Q: A lone phenylalanine sits among the many arginines of this site on YybR, a putative bacterial helix-turn-helix transcriptional regulator. Here is the target: MKDQTMYPDCTNHPCPVETTLNILSGKWKGIILYRLLGGKRRFNELKKLIPNVTRRTLTLQLRELERDKVVKRTVYAEVPPRVEYELTTIGISMSPIIRSMYDWGLNYQTEAKL

And here is the starting binder: SQDVKDEQVPILMILVPELGYDTAKISDASLDAEVKRIYEAGATLDQMREMAKGFIARVKKARGQ

Here is the predicted structure of the unmutated complex.
Amino acid sequence: MKDQTMYPDCTNHPCPVETTLNILSGKWKGIILYRLLGGKRRFNELKKLIPNVTRRTLTLQLRELERDKVVKRTVYAEVPPRVEYELTTIGISMSPIIRSMYDWGLNYQTEAKL
Amino acid sequence: SQDVKDEQVPILMILVPELGYDTAKISDASLDAEVKRIYEAGATLDQMREMAKGFIARVKKARGQ
Repeated sequence: MKDQTMYPDCTNHPCPVETTLNILSGKWKGIILYRLLGGKRRFNELKKLIPNVTRRTLTLQLRELERDKVVKRTVYAEVPPRVEYELTTIGISMSPIIRSMYDWGLNYQTEAKL
Repeated sequence: SQDVKDEQVPILMILVPELGYDTAKISDASLDAEVKRIYEAGATLDQMREMAKGFIARVKKARGQ
């Protein structure tokens, strides 16, 4: 019980760490959430901020983030229609995680890069 | 503009599953061609939905479905 008090047992599926990892799964989702920390973005604005992502991949990743309730999509019925994406309240609460990932990654790039 | 055409991709990819088809069965080339048609038509969201039905039918025919 002492070990489980400091490092609570994760045998109940899903483990809370696993839940977070599943939301951030793959290369693109952490990067997408990072860029949305800067505010609401039109699709093509977001694509320009994420080098090498395809339109298809970005669309599918955003749909998964929407399914997980961390991103919301708004379709504006103007002509031609446009779509915007932004973090939900839940998505915003992930900000410390995303910022920590950025900071750790930057330090790794600087210190471990030879 | 290409930026405005690119923004039609996620909208079309929302409509396709709503109409019962799998976006994984649509090539990027077919998607781009339909997005161009939608953009050039000046389509409203409702018109895009109707165009998507015809698009899906053409994709199914091309795949032998």

How do they fit together?

A: The binder's first helix crosses that phenylalanine, the target's Phe43, between Arg55 and Arg56 on one side and the Pro80 and Pro81 loop on the other. All structures and binding outcomes here are computed predictions, not measurements. Edited residues are the binder's, and their partners are the target's. Each variant is compared with the reference, the best design so far.

Q: What does Val4→Ile + Met13→Ser + Ala43→Met do?

A: It ranks far worse, with no reliable placement on the target. In the reference, Val4 rests on Pro80, Ala43 grazes that loop, and Met13 lies across Arg56, Thr59 and Leu60. Serine probably cannot cover that patch, though any of the edits could be responsible.

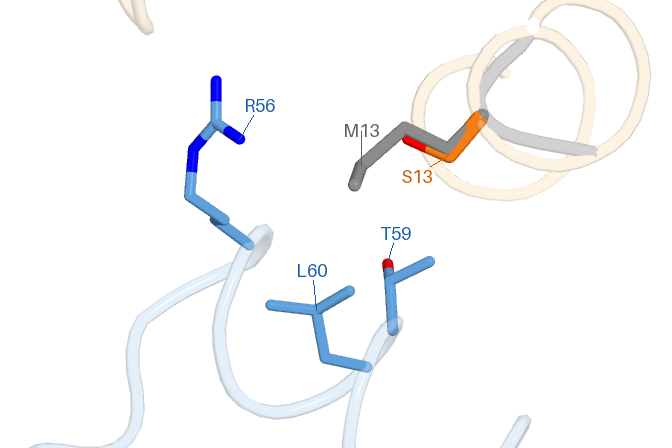
Met13→Ser beside target Arg56, Thr59 and Leu60, with the old side chain gray, the new one orange and the target's residues blue. Only one of the repeated predictions is pictured each time, with dashes for its possible hydrogen bonds; a bond that most other predictions lack is treated as absent in the text.

Q: And Asp32→Glu?

A: It comes out behind in the prediction. Both acids, on the second helix, form a salt bridge with Arg55, so the contacts don't explain the loss.

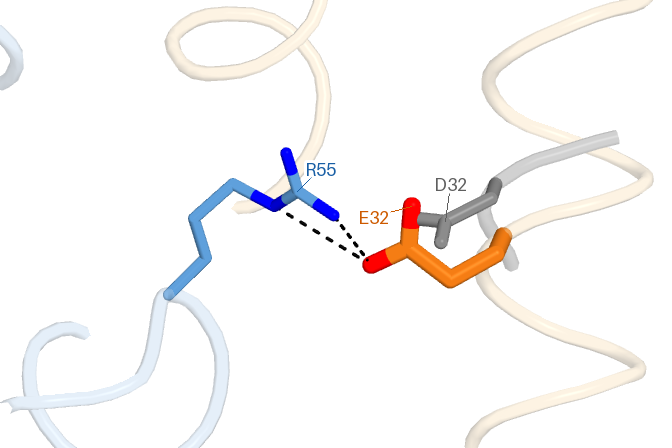
Asp32→Glu beside target Arg55.

Q: What about Ile26→Pro + Asp32→Ser + Leu45→Phe?

A: This ranks far worse, and its position is uncertain. Proline may distort the loop where Ile26's backbone hydrogen-bonds to Arg56, serine lacks the charge for Arg55, and phenylalanine may crowd Val75 and Pro81, which Leu45 contacts.

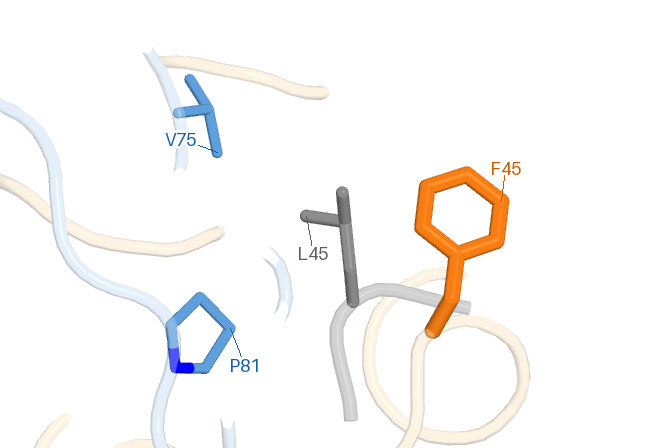
Leu45→Phe near target Val75 and Pro81, with the variant laid onto the reference's pose.

Q: How does Pro10→Phe + Ile11→Tyr + Met48→Leu fare?

A: It falls far behind. Phe10 keeps proline's partners, Phe43, Thr59 and Val83, and adds Arg73 and Tyr85. But Tyr11 trades isoleucine's seat on Pro81, Arg82 and Val83 for Val75, and binder Met13 leaves Leu60. Leu48 still meets Pro81. The rings may be too bulky for this helix face.

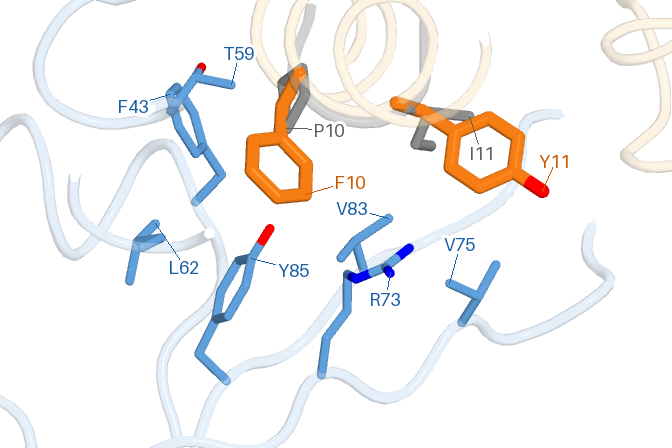
Pro10→Phe + Ile11→Tyr among target Phe43, Thr59, Arg73, Val75, Val83 and Tyr85.

Q: And Gln8→Trp + Pro17→Gln + Ala24→Glu?

A: That ranks worse. Trp8 keeps the hydrogen bond to Pro81's backbone and leans on Pro80 and Pro81, Gln17 settles against Arg63, and Glu24 only brushes the target. Losses elsewhere may outweigh this: binder Asp3 and Met13 lose hydrogen bonds to Asn44 and Arg63, and binder Pro10 leaves Val83.

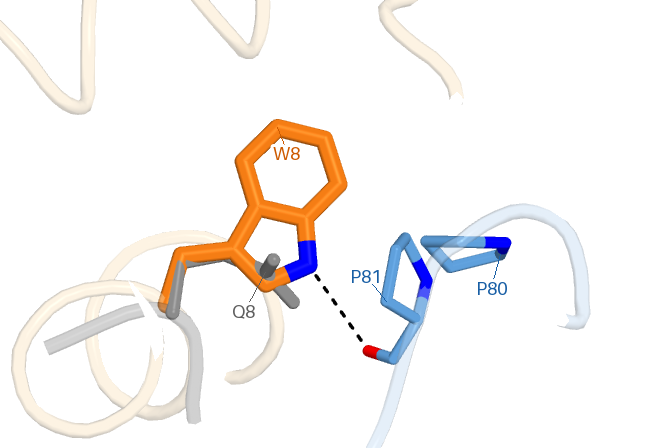
Gln8→Trp beside target Pro80 and Pro81.

Q: What happens with Asp6→Phe?

A: The prediction puts it far behind. Asp6 forms a salt bridge with Arg55, whereas phenylalanine merely skims Phe43 and Asn44. Binder Asp3 also loses its polar links to Asn44 and Lys48, and binder Val4 leaves Pro80. The acid seems to anchor the start of the helix.

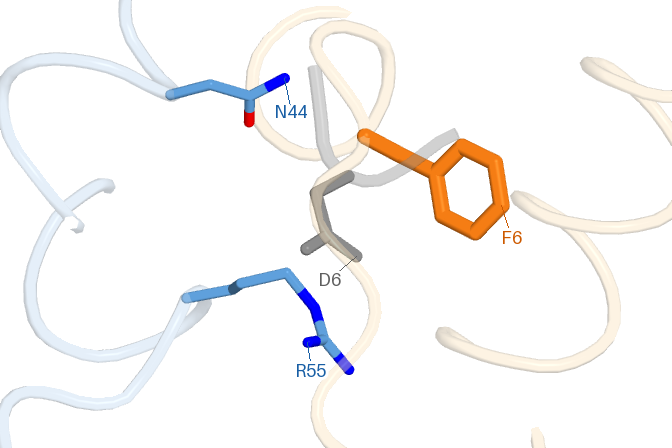
Asp6→Phe near target Asn44 and Arg55.

Q: And Gln8→Asn + Ala24→Thr + Asp32→Glu?

A: It ranks far worse. The shorter Asn8 loses the bond to Pro81's backbone, Thr24 loses alanine's faint touch on Arg56, and Glu32 still pairs with Arg55. Binder Pro10 and Met13 also slip off Thr59 and Arg56, suggesting a shifted helix.

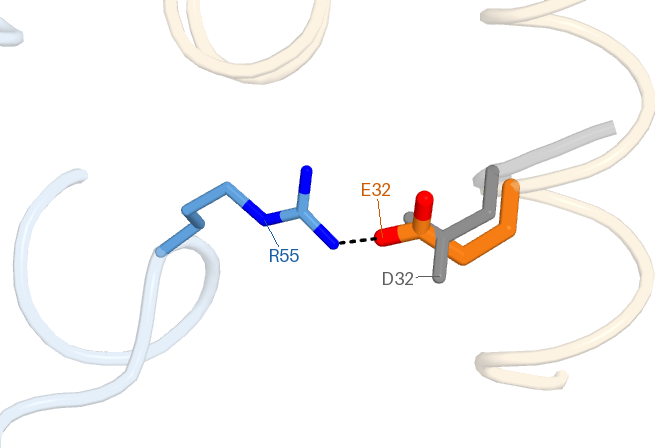
Asp32→Glu with target Arg55.

Q: What about Pro10→Trp?

A: It comes out far behind. Tryptophan retains proline's partners and hydrogen-bonds to Tyr85, while binder Glu7 gains a bond to Val83's backbone. Yet binder Asp3 and Glu7 loosen from Asn44, and binder Met13 leaves Leu60. A large ring here probably pushes its neighbours out of place.

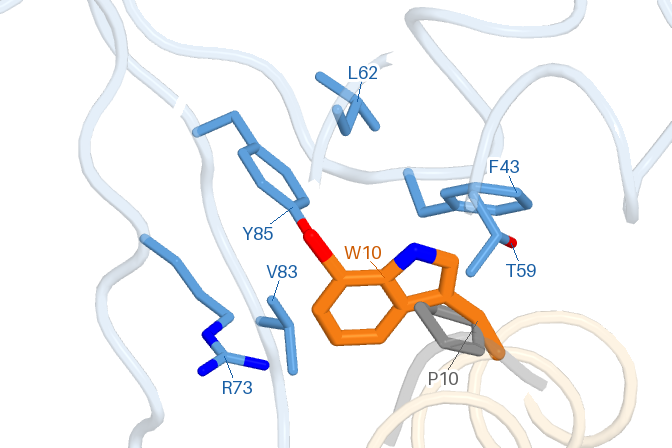
Pro10→Trp among target Phe43, Thr59, Val83 and Tyr85.

Q: And Gln2→Trp + Met13→Asn + Thr23→Lys?

A: The variant ranks far worse and has no dependable pose. Gln2 only grazes Arg55, while Thr23's backbone bonds to Arg56. Lysine there brings positive charge toward arginines, and Met13 again becomes short and polar; either could hurt.

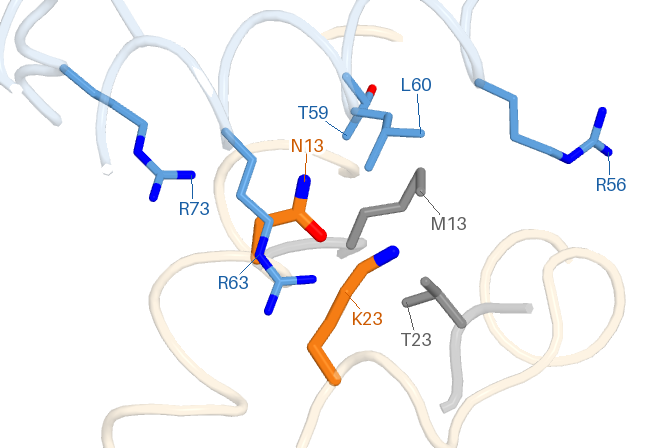
Met13→Asn + Thr23→Lys near target Arg56, Thr59, Leu60 and Arg63.

Q: What does Val4→Asn + Leu31→Lys give?

A: It lands far behind, with no trustworthy arrangement. Asparagine is a poorer nonpolar partner for Pro80, and lysine puts a potentially repulsive charge where Leu31 brushes Arg56. Their effects cannot be separated.

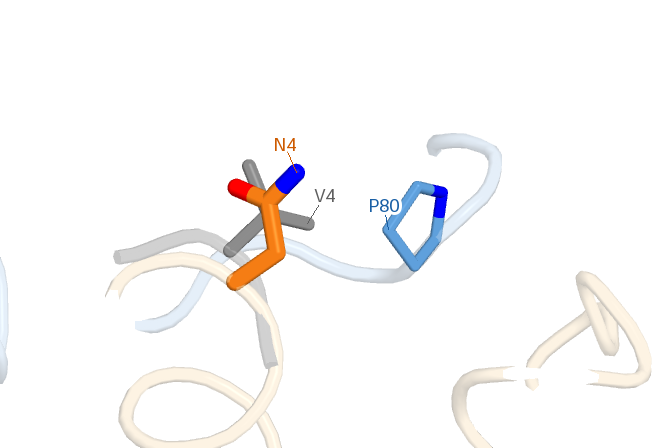
Val4→Asn beside target Pro80.

Q: And Glu7→Asp + Gln8→Leu?

A: This ranks better and becomes the reference. Asp7 keeps the salt bridge with Arg42 and adds a hydrogen bond to Asn44's backbone. Leu8 gives up the bond to Pro81 and only brushes the prolines, while binder Asp3 loses a bond to Asn44 and binder Met48 leaves Pro81. The shorter acid may fit more snugly, but neither edit is isolated.

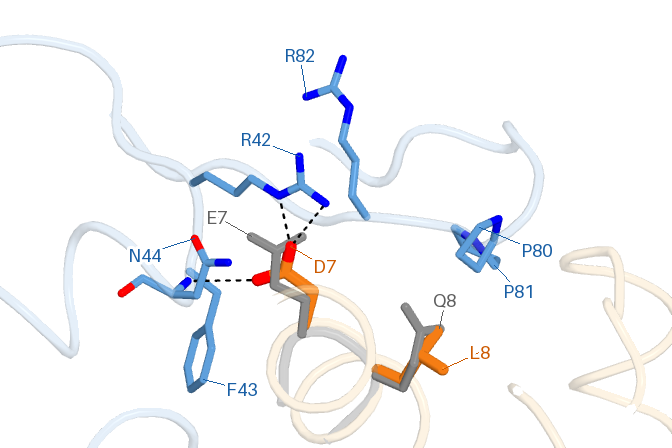
Glu7→Asp + Gln8→Leu near target Arg42, Asn44, Pro80 and Pro81.

Q: How about Ile26→Met + Ser27→Asp + Asp28→Asn?

A: It comes out far behind. Met26 preserves the backbone bond to Arg56, and binder Met48 regains Pro81. However, Asn28 reduces a salt bridge with Arg56 to a hydrogen bond, and Asp27 hardly reaches that arginine. The acid's exact position probably matters.

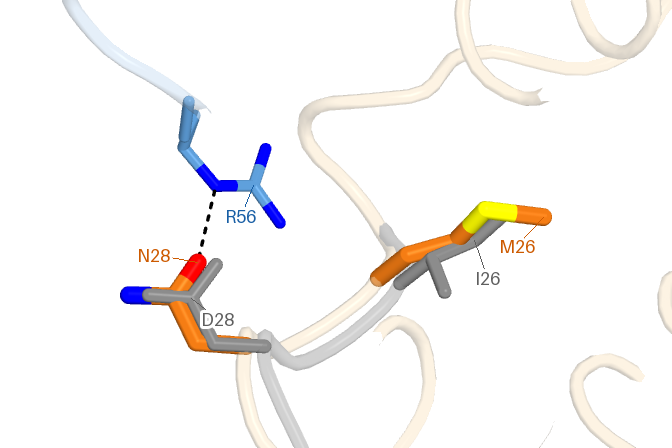
Asp28→Asn + Ile26→Met around target Arg56.

Q: And Pro10→Ala?

A: It comes out ahead and is carried forward. Alanine keeps only Phe43 among proline's partners, but binder Asp6 now meets Phe43 too, and binder Glu18 pairs with Arg73. Alanine is small and, unlike proline, supports the helix's backbone hydrogen bonds, which may let the helix seat better.

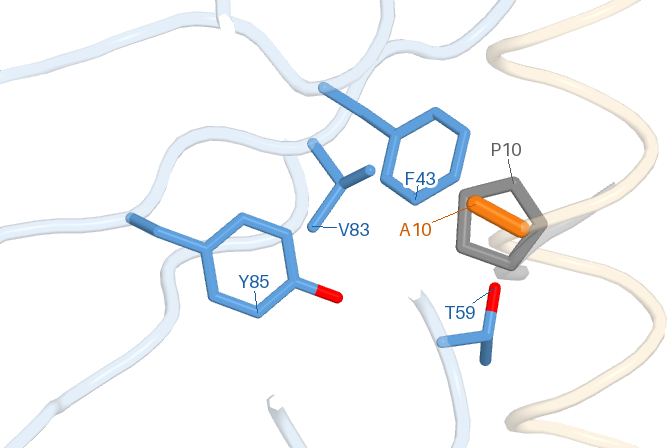
Pro10→Ala among target Phe43, Thr59, Val83 and Tyr85.

Q: What about Val9→Phe + Lys25→Leu + Gly54→Asp?

A: It ranks better, and all three edits join the reference. Valine contacts Arg55, whereas Phe9 spans Arg55 and Arg56, plausibly because an aromatic face suits arginine. Binder Asp7 sits less closely against Arg42. Positions 25 and 54 make no lasting target contact before or after, but could contribute through charge or folding.

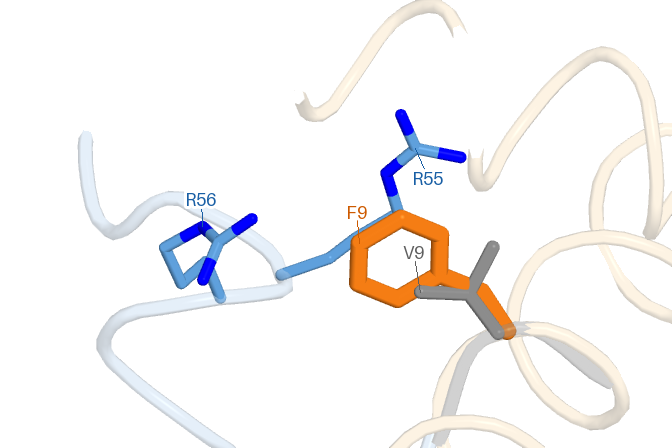
Val9→Phe against target Arg55 and Arg56.

Q: And Asp7→Trp + Ile14→Gln?

A: The prediction leaves it far behind, without a credible pose. Tryptophan cannot reproduce Asp7's salt bridge with Arg42 and hydrogen bonds to Asn44, and glutamine replaces a nonpolar contact with Arg73. Both are plausible costs.

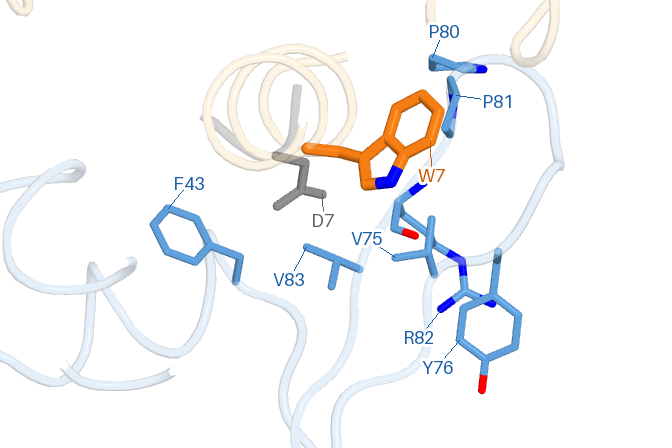
Asp7→Trp near target Phe43, Pro81, Arg82 and Val83, with the variant laid onto the reference's pose.

Q: How does Asp7→Gln + Asp32→Glu do?

A: It ranks about level, so the reference stays. Gln7 loses the Arg42 salt bridge but bonds to Phe43's backbone and lies against Asn44 and Arg82. Glu32 keeps Arg55, while binder Phe9 gains Thr59 and binder Thr23 bonds to Arg63. These gains may offset the loss, so charge at position 7 seems dispensable.

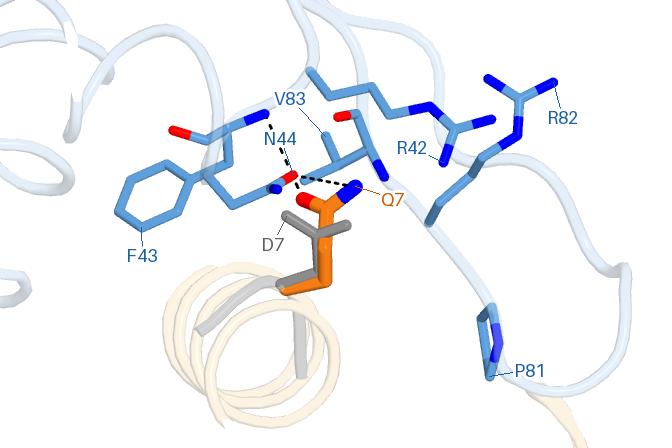
Asp7→Gln among target Arg42, Phe43, Asn44 and Arg82.

Q: And Phe9→Val + Leu31→Val?

A: That ranks worse. Val9 holds Arg55 but loses Arg56, and binder Met13 leaves Leu60. Position 31 skims Arg56 either way. This supports a role for the ring, without isolating it.

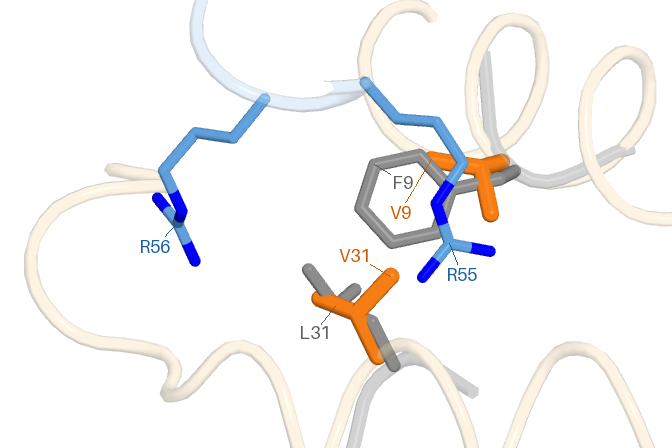
Phe9→Val + Leu31→Val near target Arg55 and Arg56.

Q: What about Asp3→Tyr + Ile14→Asp + Ile26→Tyr?

A: It comes out behind. Asp14 adds a salt bridge with Arg73, and Tyr26 keeps the backbone bond to Arg56. But Tyr3 loses the Lys48 salt bridge and the bond to Asn44. Binder Asp7 also leaves Asn44, with binder Asp6 stepping in. That rearrangement may cost more than the new bridge returns.

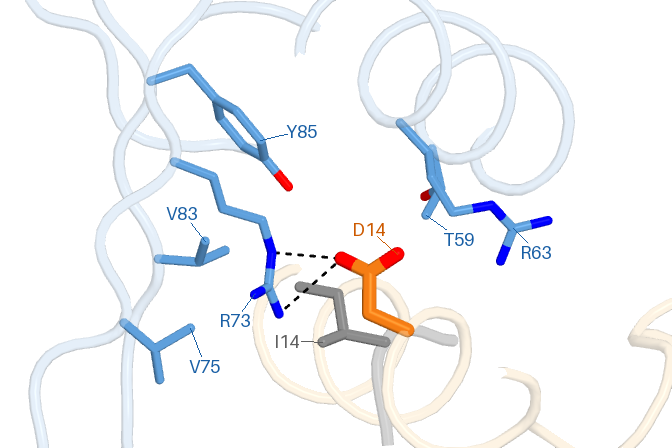
Ile14→Asp near target Thr59, Arg63, Arg73 and Tyr85.

Q: Which design is best overall?

A: The one carrying Glu7→Asp + Gln8→Leu + Val9→Phe + Pro10→Ala + Lys25→Leu + Gly54→Asp. It ranks far better than the start, with a confidently predicted interface, though real binding is unknown. Its sequence is: SQDVKDDLFAILMILVPELGYDTALISDASLDAEVKRIYEAGATLDQMREMAKDFIARVKKARGQ

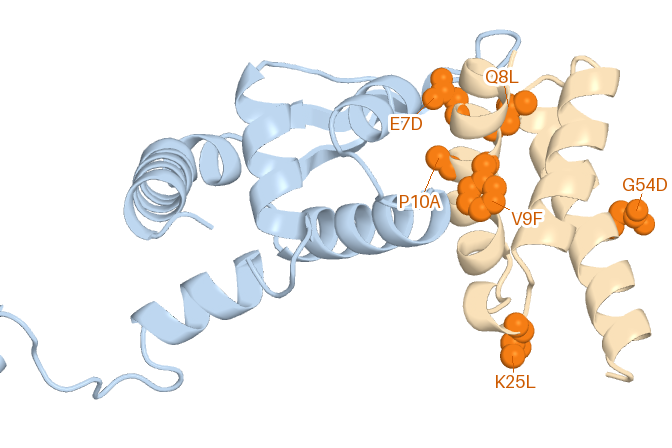
The whole final complex, with the target pale blue, the binder pale orange and side chains that differ from the start as orange spheres.

Q: What does this target want from a binder?

A: The predictions favor acids facing its positive charges: binder Asp6 and Asp32 at Arg55, Asp28 at Arg56, and Asp3 at Lys48. Position 7 suits a modest polar side chain beside Asn44. They favor small Ala10 over Phe43 and, less certainly, aromatic Phe9 across Arg55 and Arg56.

Nonpolar binder residues carry much of the rest: Met13 on Thr59 and Leu60, Ile14 on Arg73, and Val4, Leu8, Ile11 and Leu45 around the proline loop. The binder's own loop holds Arg56 through the backbones of Thr23 and Ile26.

The clearest things to avoid are a large ring at position 10 and trading Asp6 for a ring. Combined edits also caution against short polar residues at 13, neutralizing Asp28 and placing lysine near Arg56. Extra contacts at one position are no gain in these predictions when they dislodge the rest of the helix.